# Side-chain chemistry of a minibinder against a helicase-associated domain

A surface rich in arginine and lysine, with acidic and hydrophobic residues interspersed, poses a mixed chemical problem: a binder must accommodate the charges while covering the nonpolar side chains between them. The site examined here belonged to a helicase-associated domain-containing protein from Alphaproteobacteria, and the binder was an 83-residue helical miniprotein. All structures and effects on binding were computed, not measured.

Target sequence: MDTTTFALPATPRQMAYARSLALRNQTLLPWEVQQDRRTLSAWIEAQARMRPATGLPTSKQVAFAERIARIKRRAVPEECFRDRGLLSRWIDSNR

Starting binder sequence: SLAEEIFDVVAETLLEFFGDDVEAEELREYLLEKFEESGGDYWAAAKSAITAYGGSAYPEDSDEFWDLMMELYERVMEVLANA

Predicted starting complex, target first:
């Protein structure tokens, strides 16, 4: 099957991000995914999904959640403002 | 169709924000795959595409990510309002 002759190379931007995700997840960046921009993109998403964001919400995340709360007439639970993953899930469910 | 209009506005918005580092057809193919996998959930599909193609410019722990998500939300809501 001749799929390798069409591959677009990974960009330096993608490679830098992929290496940072590999380090964060304590895993290796496989050689095969480095050869193809499309394959690297899928690998990046899989790695990012394994480690949900942690820490406090960002300023824009809070602003967006409060906007949704106003539009939908729903309160954001207080604990969501202390955990960006919880706030993200609240946004996903209420937007 | 409405689903196609939503898909198109999301794809165009992502290409606008990502700039020259992303090939349009490649992004659209990835986004379509995620859009179909989610049963037409543009929000989930967009997050997948941003993670895969946005790189270090749009990590989920950044204001840049949430600015982009908010813009997507506004543009899709406009499509829905005009439907």
């Amino acid at each position: 099957m001749d799929t390798t002759t069409f591959a677009l190379p990974a960009t330096p931007r993608q490679m830098a991000y992929a290496r940072s995700l590999a380090l964060r997840n304590q895993t290796l960046l496989p050689w095969e995914v480095q050869q193809d921009r499309r394959t690297l993109s899928a690998w990046i998403e899989a790695q990012a999904r394994m480690r949900p964001a942690t820490g406090l919400p960002t300023s824009k995340q809070v602003a967006f959640a409060e906007r949704i709360a106003r539009i939908k007439r729903r309160a954001v639970p207080e604990e969501c403002f202390r955990d960006r993953g919880l706030l993200s899930r609240w946004i996903d469910s209420n937007r | 169709s409405l689903a196609e209009e939503i898909f198109d506005v999301v794809a165009e918005t992502l290409l606008e924000f990502f700039g020259d580092d992303v090939e349009a057809e490649e992004l659209r193919e990835y986004l379509l795959e995620k859009f179909e996998e989610s049963g037409g959930d543009y929000w989930a599909a967009a997050k997948s595409a941003i993670t895969a193609y946005g790189g270090s410019a749009y990590p989920e722990d950044s204001d840049e990510f949430w600015d982009l998500m908010m813009e997507l939300y506004e543009r899709v809501m406009e499509v829905l309002a005009n439907a």

Each candidate carried substitutions in the binder and was compared with the current lead, initially the starting design.

## Helix 4 and the loop preceding it

Ser56Glu + Tyr73Trp increased predicted affinity and became the current lead. On binder helix 4, Tyr73 had lain against the target's Phe64 and Arg95; the larger indole also reached Ile68 and Ile71, plausibly burying more hydrophobic surface. In the loop, Glu56 kept serine's contact with target Tyr17. The individual contributions were not separated.

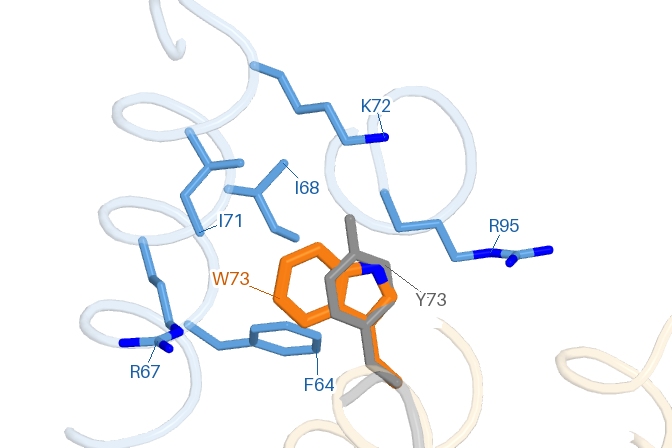
Tyr73Trp near target Phe64, Arg67, Ile68, Ile71, Lys72 and Arg95, with the old side chain gray, the new one orange and target residues blue. Throughout, dashed lines are the polar contacts of just the one model drawn; some don't hold up in repeat predictions, and the text doesn't count them.

With Ser62Pro + Met70Leu, predicted affinity decreased, and the lead was retained. The loop proline sat closer against target Thr58, and leucine still met target Phe64. Binder Glu60 gained salt bridges to Arg24 and Arg51, but binder Asp61 lost its bridge to Arg84 and Asp63 its hydrogen bond to the Ser59 backbone, suggesting an unfavorable loop rearrangement.

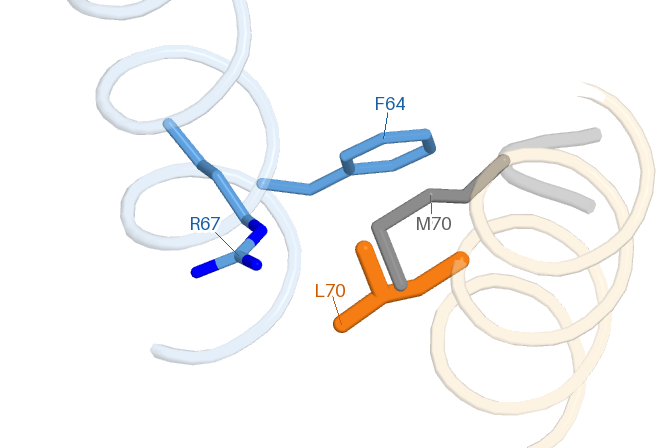
Met70Leu beside target Phe64 and Arg67.

Predicted affinity was also lower for Glu33Lys + Asp67Tyr, which was discarded. Asp67 on helix 4 had formed a salt bridge with target Lys60, which tyrosine only grazed. On helix 2, lysine lost glutamate's marginal contact with target Arg38. Both substitutions made the binder less negative opposite basic residues, a likely cost.

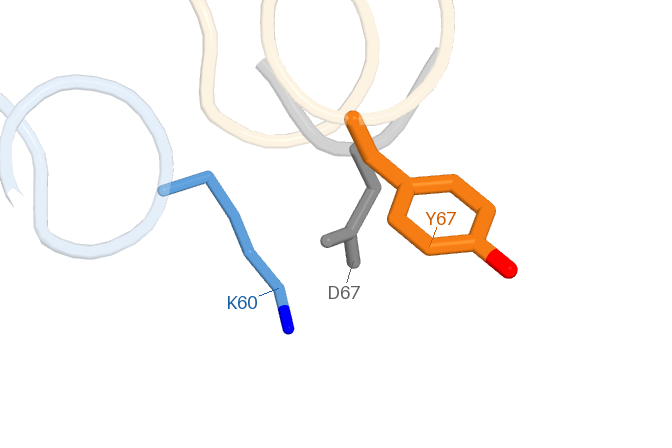
Asp67Tyr beside target Lys60.

Phe35Met + Pro59Gly raised predicted affinity and was carried forward. Neither residue at position 35, on helix 2, touched the target consistently, and Gly59 only brushed target Tyr17. Elsewhere, the backbone of binder Ala52 gained a hydrogen bond to Gln14, and binder Tyr53 settled against Arg37. A more flexible loop or altered internal packing may have reseated helix 3.

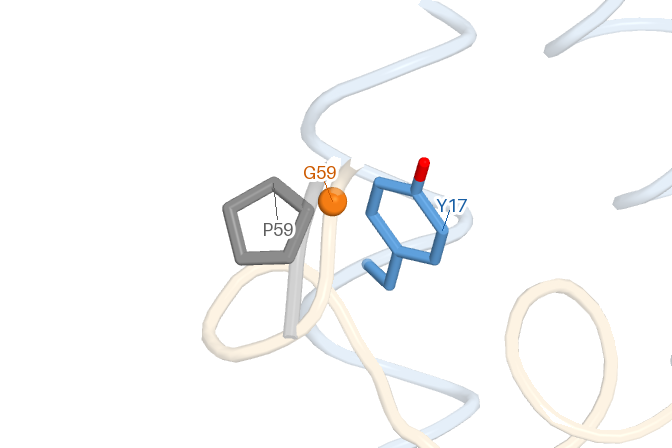
Pro59Gly beside target Tyr17.

Leu14Ala + Ser62Thr left predicted affinity essentially unchanged and was not adopted. Position 14, on helix 1, had no persistent target contact in either form, and threonine, like serine, merely skimmed target Thr58. Binder Asp61 regained contact with Arg84, to no evident benefit.

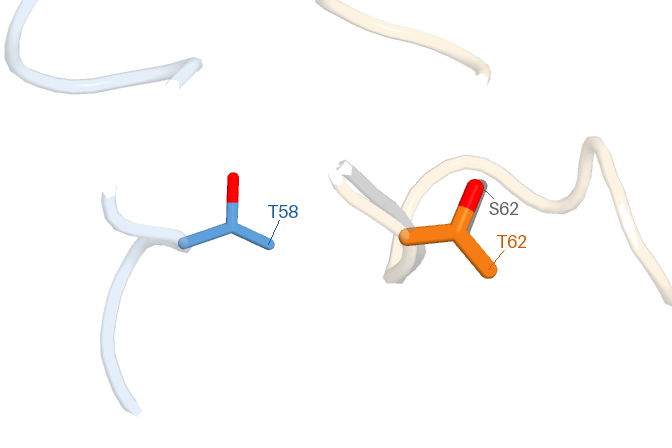
Ser62Thr beside target Thr58.

For Glu56Tyr + Asp63Gln, predicted affinity fell, and the lead stood. Glu56 had rested on target Tyr17 and, in this lead, hydrogen-bonded to Ser20; tyrosine lost the bond and most of the packing. At the start of helix 4, Gln63 preserved aspartate's hydrogen bonds to target Thr58 and the backbone of Ser59 and Lys60, adding one to the Ser59 side chain, but lacked its charge.

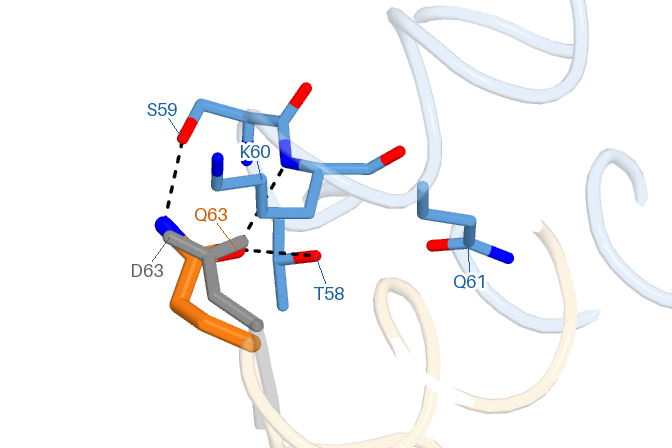
Asp63Gln among target Thr58, Ser59, Lys60 and Gln61.

Glu56Gln + Glu74Phe likewise lowered predicted affinity and was set aside. Glutamine stayed against target Tyr17 but lost the Ser20 hydrogen bond. On helix 4, phenylalanine replaced a salt bridge to target Arg67 with simple packing, which apparently did not offset removing both carboxylates.

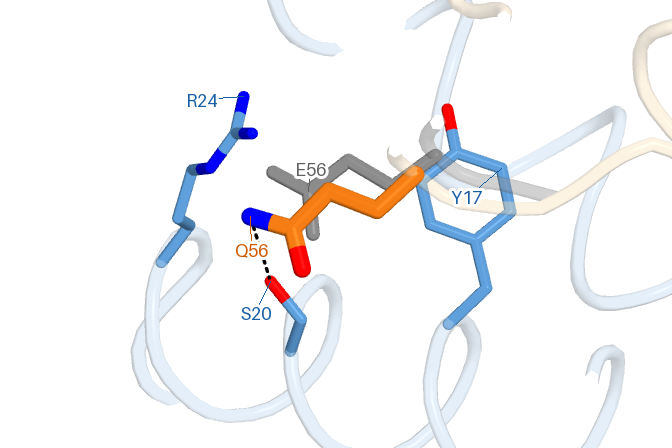
Glu56Gln near target Tyr17, Ser20 and Arg24.

## Helix 3 and its neighbors

Trp43Phe + Asp67Gly caused a large decrease in predicted affinity and was rejected. Trp43, on helix 3, had contacted target Phe64 and Arg95 and hydrogen-bonded to Asp92, while Asp67 had paired with Lys60. The binder adopted a different pose, with Phe43 against target Leu56 and Gly67 just reaching Arg13. Besides deleting a salt bridge, glycine may have destabilized helix 4.

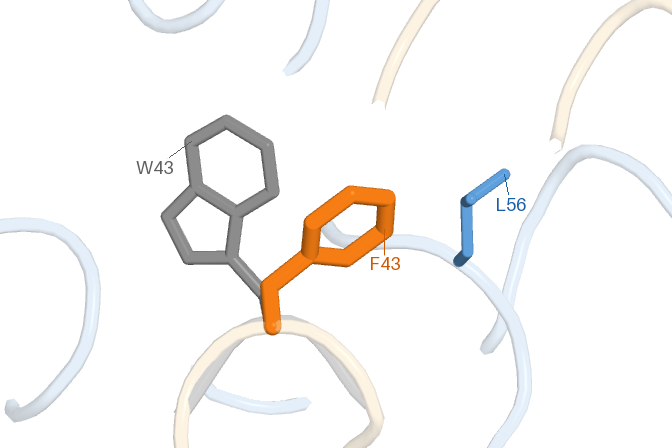
Trp43Phe with target Leu56, the previous binder superimposed on the new pose.

Predicted affinity increased with Phe17Arg + Ala49Val, which became the current lead. Neither position, on helices 1 and 3 respectively, contacted the target consistently before or after. Target Arg13 actually lost a hydrogen bond to the backbone of binder Phe18 and its packing with binder Asp21. The contacts did not explain the gain.

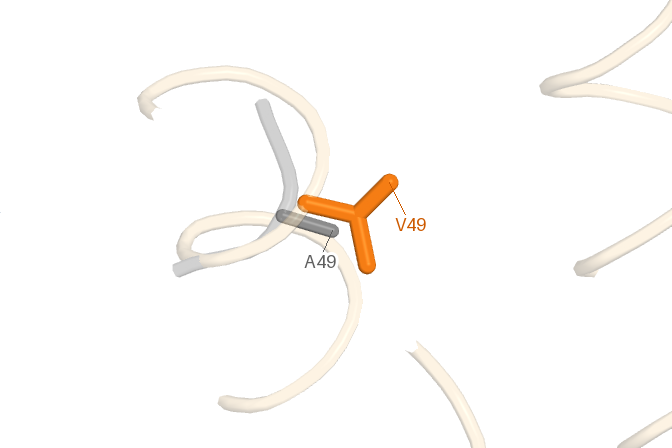
Ala49Val, with no target residue near enough to be drawn.

Tyr58His + Met70Pro gave lower predicted affinity and was dropped. Loop position 58 remained at the fringe of target Arg13, and Pro70 still touched Phe64. However, binder Asp63 lost its hydrogen bonds to target Thr58, Ser59 and Lys60. Proline lacks the amide hydrogen that helices rely on and may have distorted helix 4.

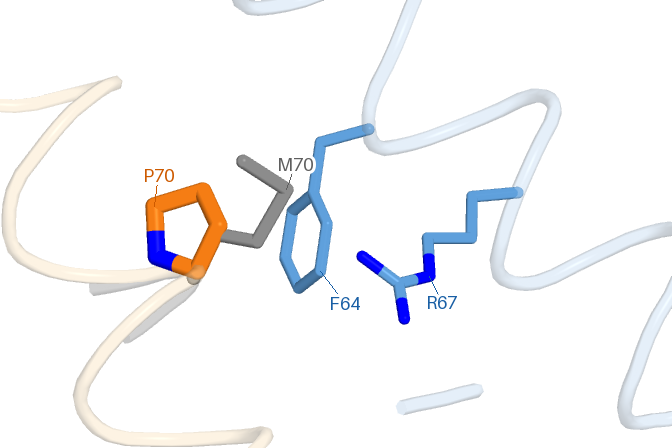
Met70Pro beside target Phe64 and Arg67.

Predicted affinity decreased for Tyr53Ser + Asp63Asn, leaving the lead in place. Tyr53, on helix 3, had lain against target Gln14 and Arg37, whereas the small serine only grazed Arg13. Asn63, like glutamine earlier, kept and extended aspartate's hydrogen bonds. Lost aromatic packing, lost charge near target Lys60, or both could have been responsible.

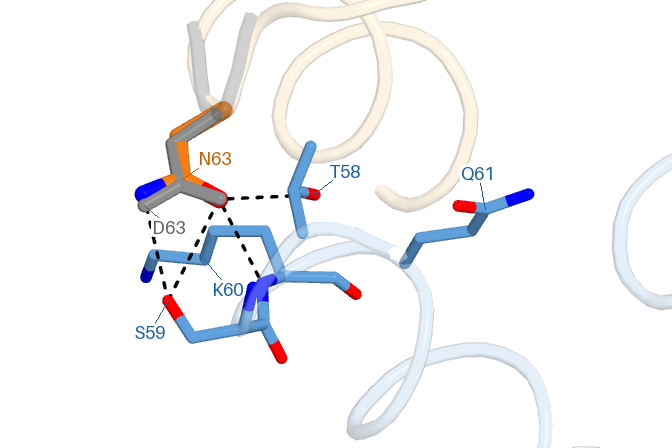
Asp63Asn among target Thr58, Ser59, Lys60 and Gln61.

Glu33Met + Trp43Phe made no appreciable difference to predicted affinity and was not carried forward. Methionine packed against target Arg38, with which glutamate had formed a salt bridge in this lead. Phe43 kept tryptophan's contacts with target Phe64, Ile91 and Arg95 but could not hydrogen-bond to Asp92. That bond thus seemed dispensable, and the earlier change of pose more likely involved Asp67Gly, alone or in combination.

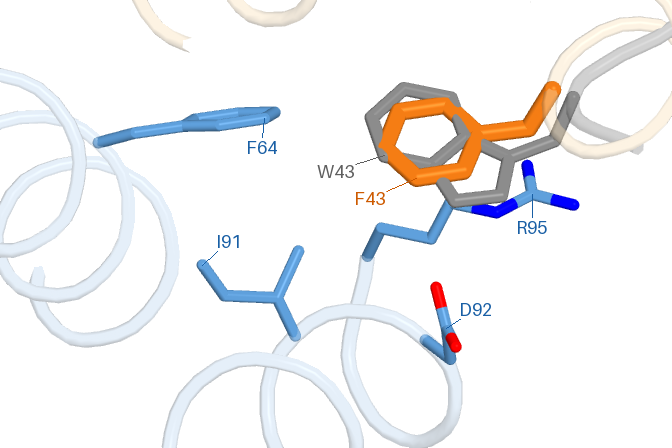
Trp43Phe among target Phe64, Ile91, Asp92 and Arg95.

## The hydrophobic patch and its charged surroundings

Glu56Ser + Trp73Tyr, which restored both starting residues, decreased predicted affinity and was not kept. Tyrosine no longer reached target Ile68 and Ile71. Serine retained Tyr17 but lost the Ser20 hydrogen bond and a salt bridge to target Arg24 that Glu56 made in this lead. The result supported the pair without ranking its members.

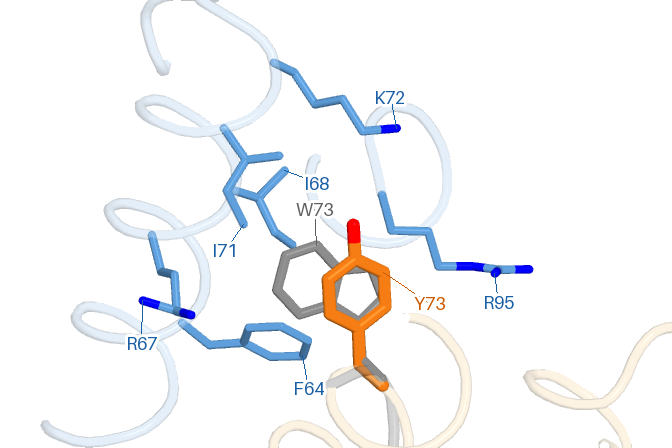
Trp73Tyr near target Phe64, Arg67, Ile68, Ile71, Lys72 and Arg95.

With Glu33Lys + Asp41Phe, predicted affinity was lower, and the lead was unchanged. Lys33 gave up the salt bridge to target Arg38, placing a positive charge where a negative one had been. In the loop before helix 3, Phe41 lay against target Arg95 but could not reproduce aspartate's ion pair. Poorer charge complementarity was the likely cause.

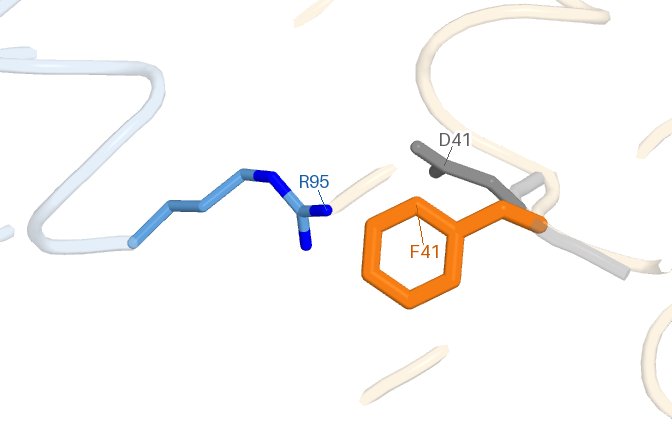
Asp41Phe beside target Arg95.

Asp21Arg + Glu74Ser also reduced predicted affinity and was discarded. On helix 1, a salt bridge to target Arg13 gave way to a close, presumably repulsive approach of two arginines. Ser74 scarcely reached target Arg67, the former partner of Glu74. Binder Ala52 also lost its contacts with Gln14 and Ser41.

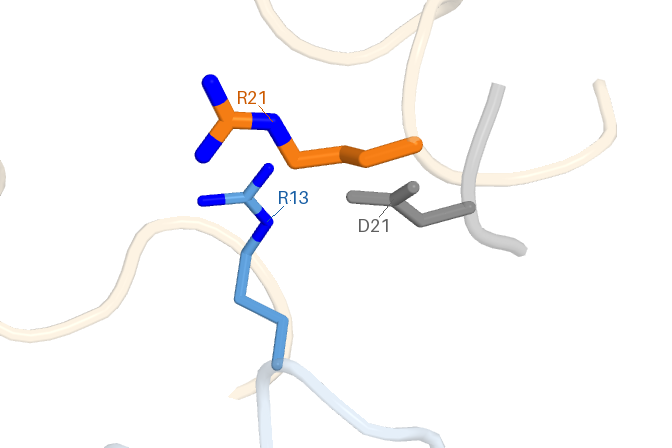
Asp21Arg beside target Arg13.

Predicted affinity decreased with Tyr58Glu + Glu60Leu, so the lead was retained. Both loop positions had been peripheral, yet Glu58 formed a salt bridge with target Arg13, and Leu60 packed against Glu45 and Ala48 while its backbone hydrogen-bonded to Tyr17. Meanwhile, binder Tyr30 and Lys34 lost their polar contacts with target Glu45. The new interactions apparently displaced more useful ones on helix 2.

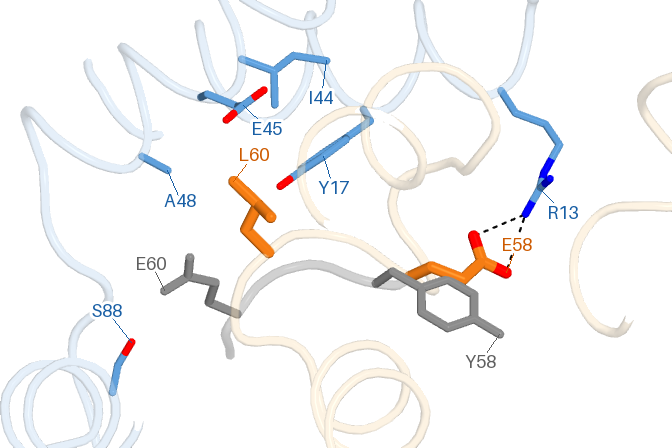
Glu60Leu and Tyr58Glu near target Arg13, Tyr17, Ile44, Glu45, Ala48 and Ser88.

Glu26Leu + Glu56Arg was lower in predicted affinity and was not adopted. On helix 2, leucine exchanged a salt bridge to target Arg37 for contact with Leu8. Arg56 stayed against target Tyr17 but lost the interactions with Ser20 and Arg24, consistent with a preference for an acid there.

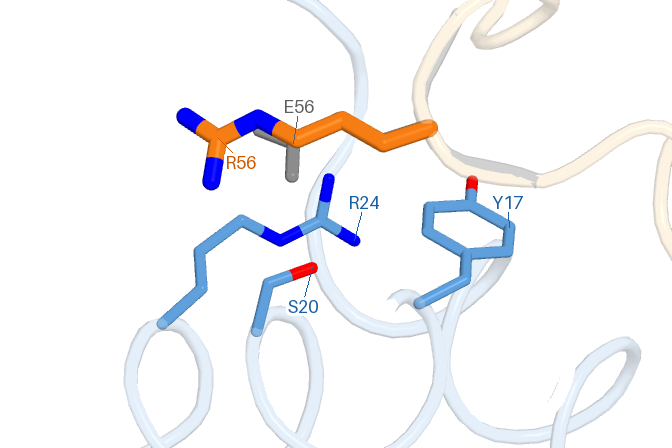
Glu56Arg near target Tyr17, Ser20 and Arg24.

For Lys47Tyr + Met70Val, predicted affinity dropped sharply, and the candidate was rejected. Lys47, on helix 3, had paired with target Asp92, whereas tyrosine found no lasting partner. Val70 still touched target Phe64, but binder Asp63 lost its hydrogen bonds to Thr58, Ser59 and Lys60. Leucine, proline and valine at position 70 had each accompanied losses at Asp63, suggesting that methionine helped to seat helix 4.

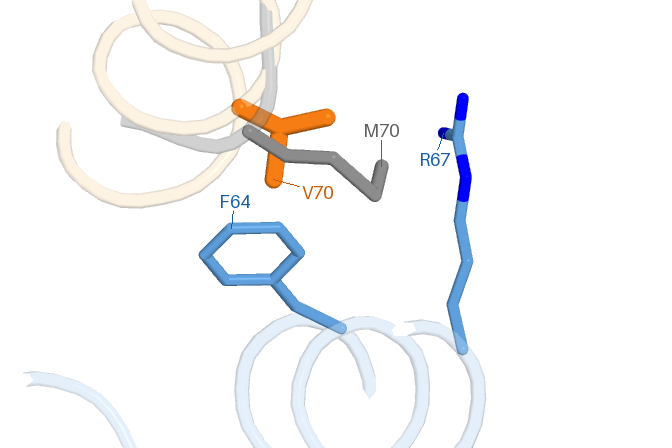
Met70Val beside target Phe64 and Arg67.

## The resulting complex

The best design combined Phe17Arg + Phe35Met + Ala49Val + Ser56Glu + Pro59Gly + Tyr73Trp. Its predicted affinity was much higher than that of the starting design, and its interface was modelled with confidence.

Final binder sequence: SLAEEIFDVVAETLLERFGDDVEAEELREYLLEKMEESGGDYWAAAKSVITAYGGEAYGEDSDEFWDLMMELWERVMEVLANA

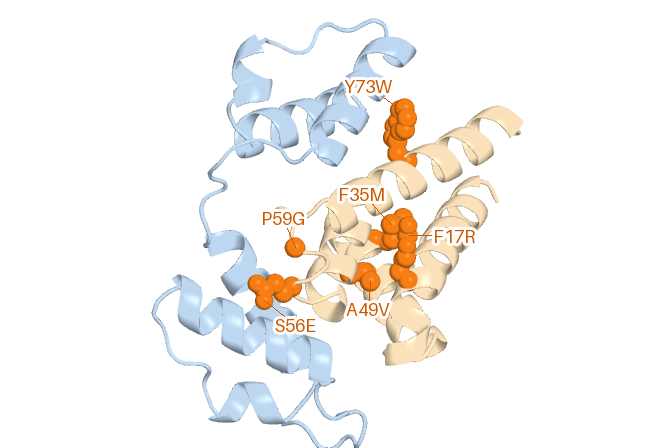
The whole final complex, with the target pale blue, the binder pale orange and side chains that differ from the start as orange spheres.

## What the predictions favored

The predictions favored large nonpolar side chains around target Phe64. Binder Trp73 extended coverage to Ile68 and Ile71, Met70 and the untested Trp66 lay alongside, and position 43 accepted either tryptophan or, in one pairing, phenylalanine. Binder Tyr53 supplied aromatic packing against Gln14 and Arg37.

Around this patch, they favored acids opposite the target's basic residues: binder Asp21 with Arg13, Glu26 with Arg37, Asp41 with Arg95, Glu56 with Arg24, Asp67 with Lys60 and Glu74 with Arg67. Asp63 hydrogen-bonded to the target's Thr58–Lys60 segment, and position 33, facing Arg38, appeared to accept glutamate or methionine. The target's own acids were best met by binder Lys47 at Asp92, and by Lys34 and Tyr30 at Glu45.

Disfavored changes included positive charges facing target arginines, most neutral replacements of salt-bridging residues, glycine or proline within helix 4, replacement of Met70, and new loop contacts gained at the expense of those with Glu45. Because substitutions were always tested in pairs, these preferences for individual positions remained inferences.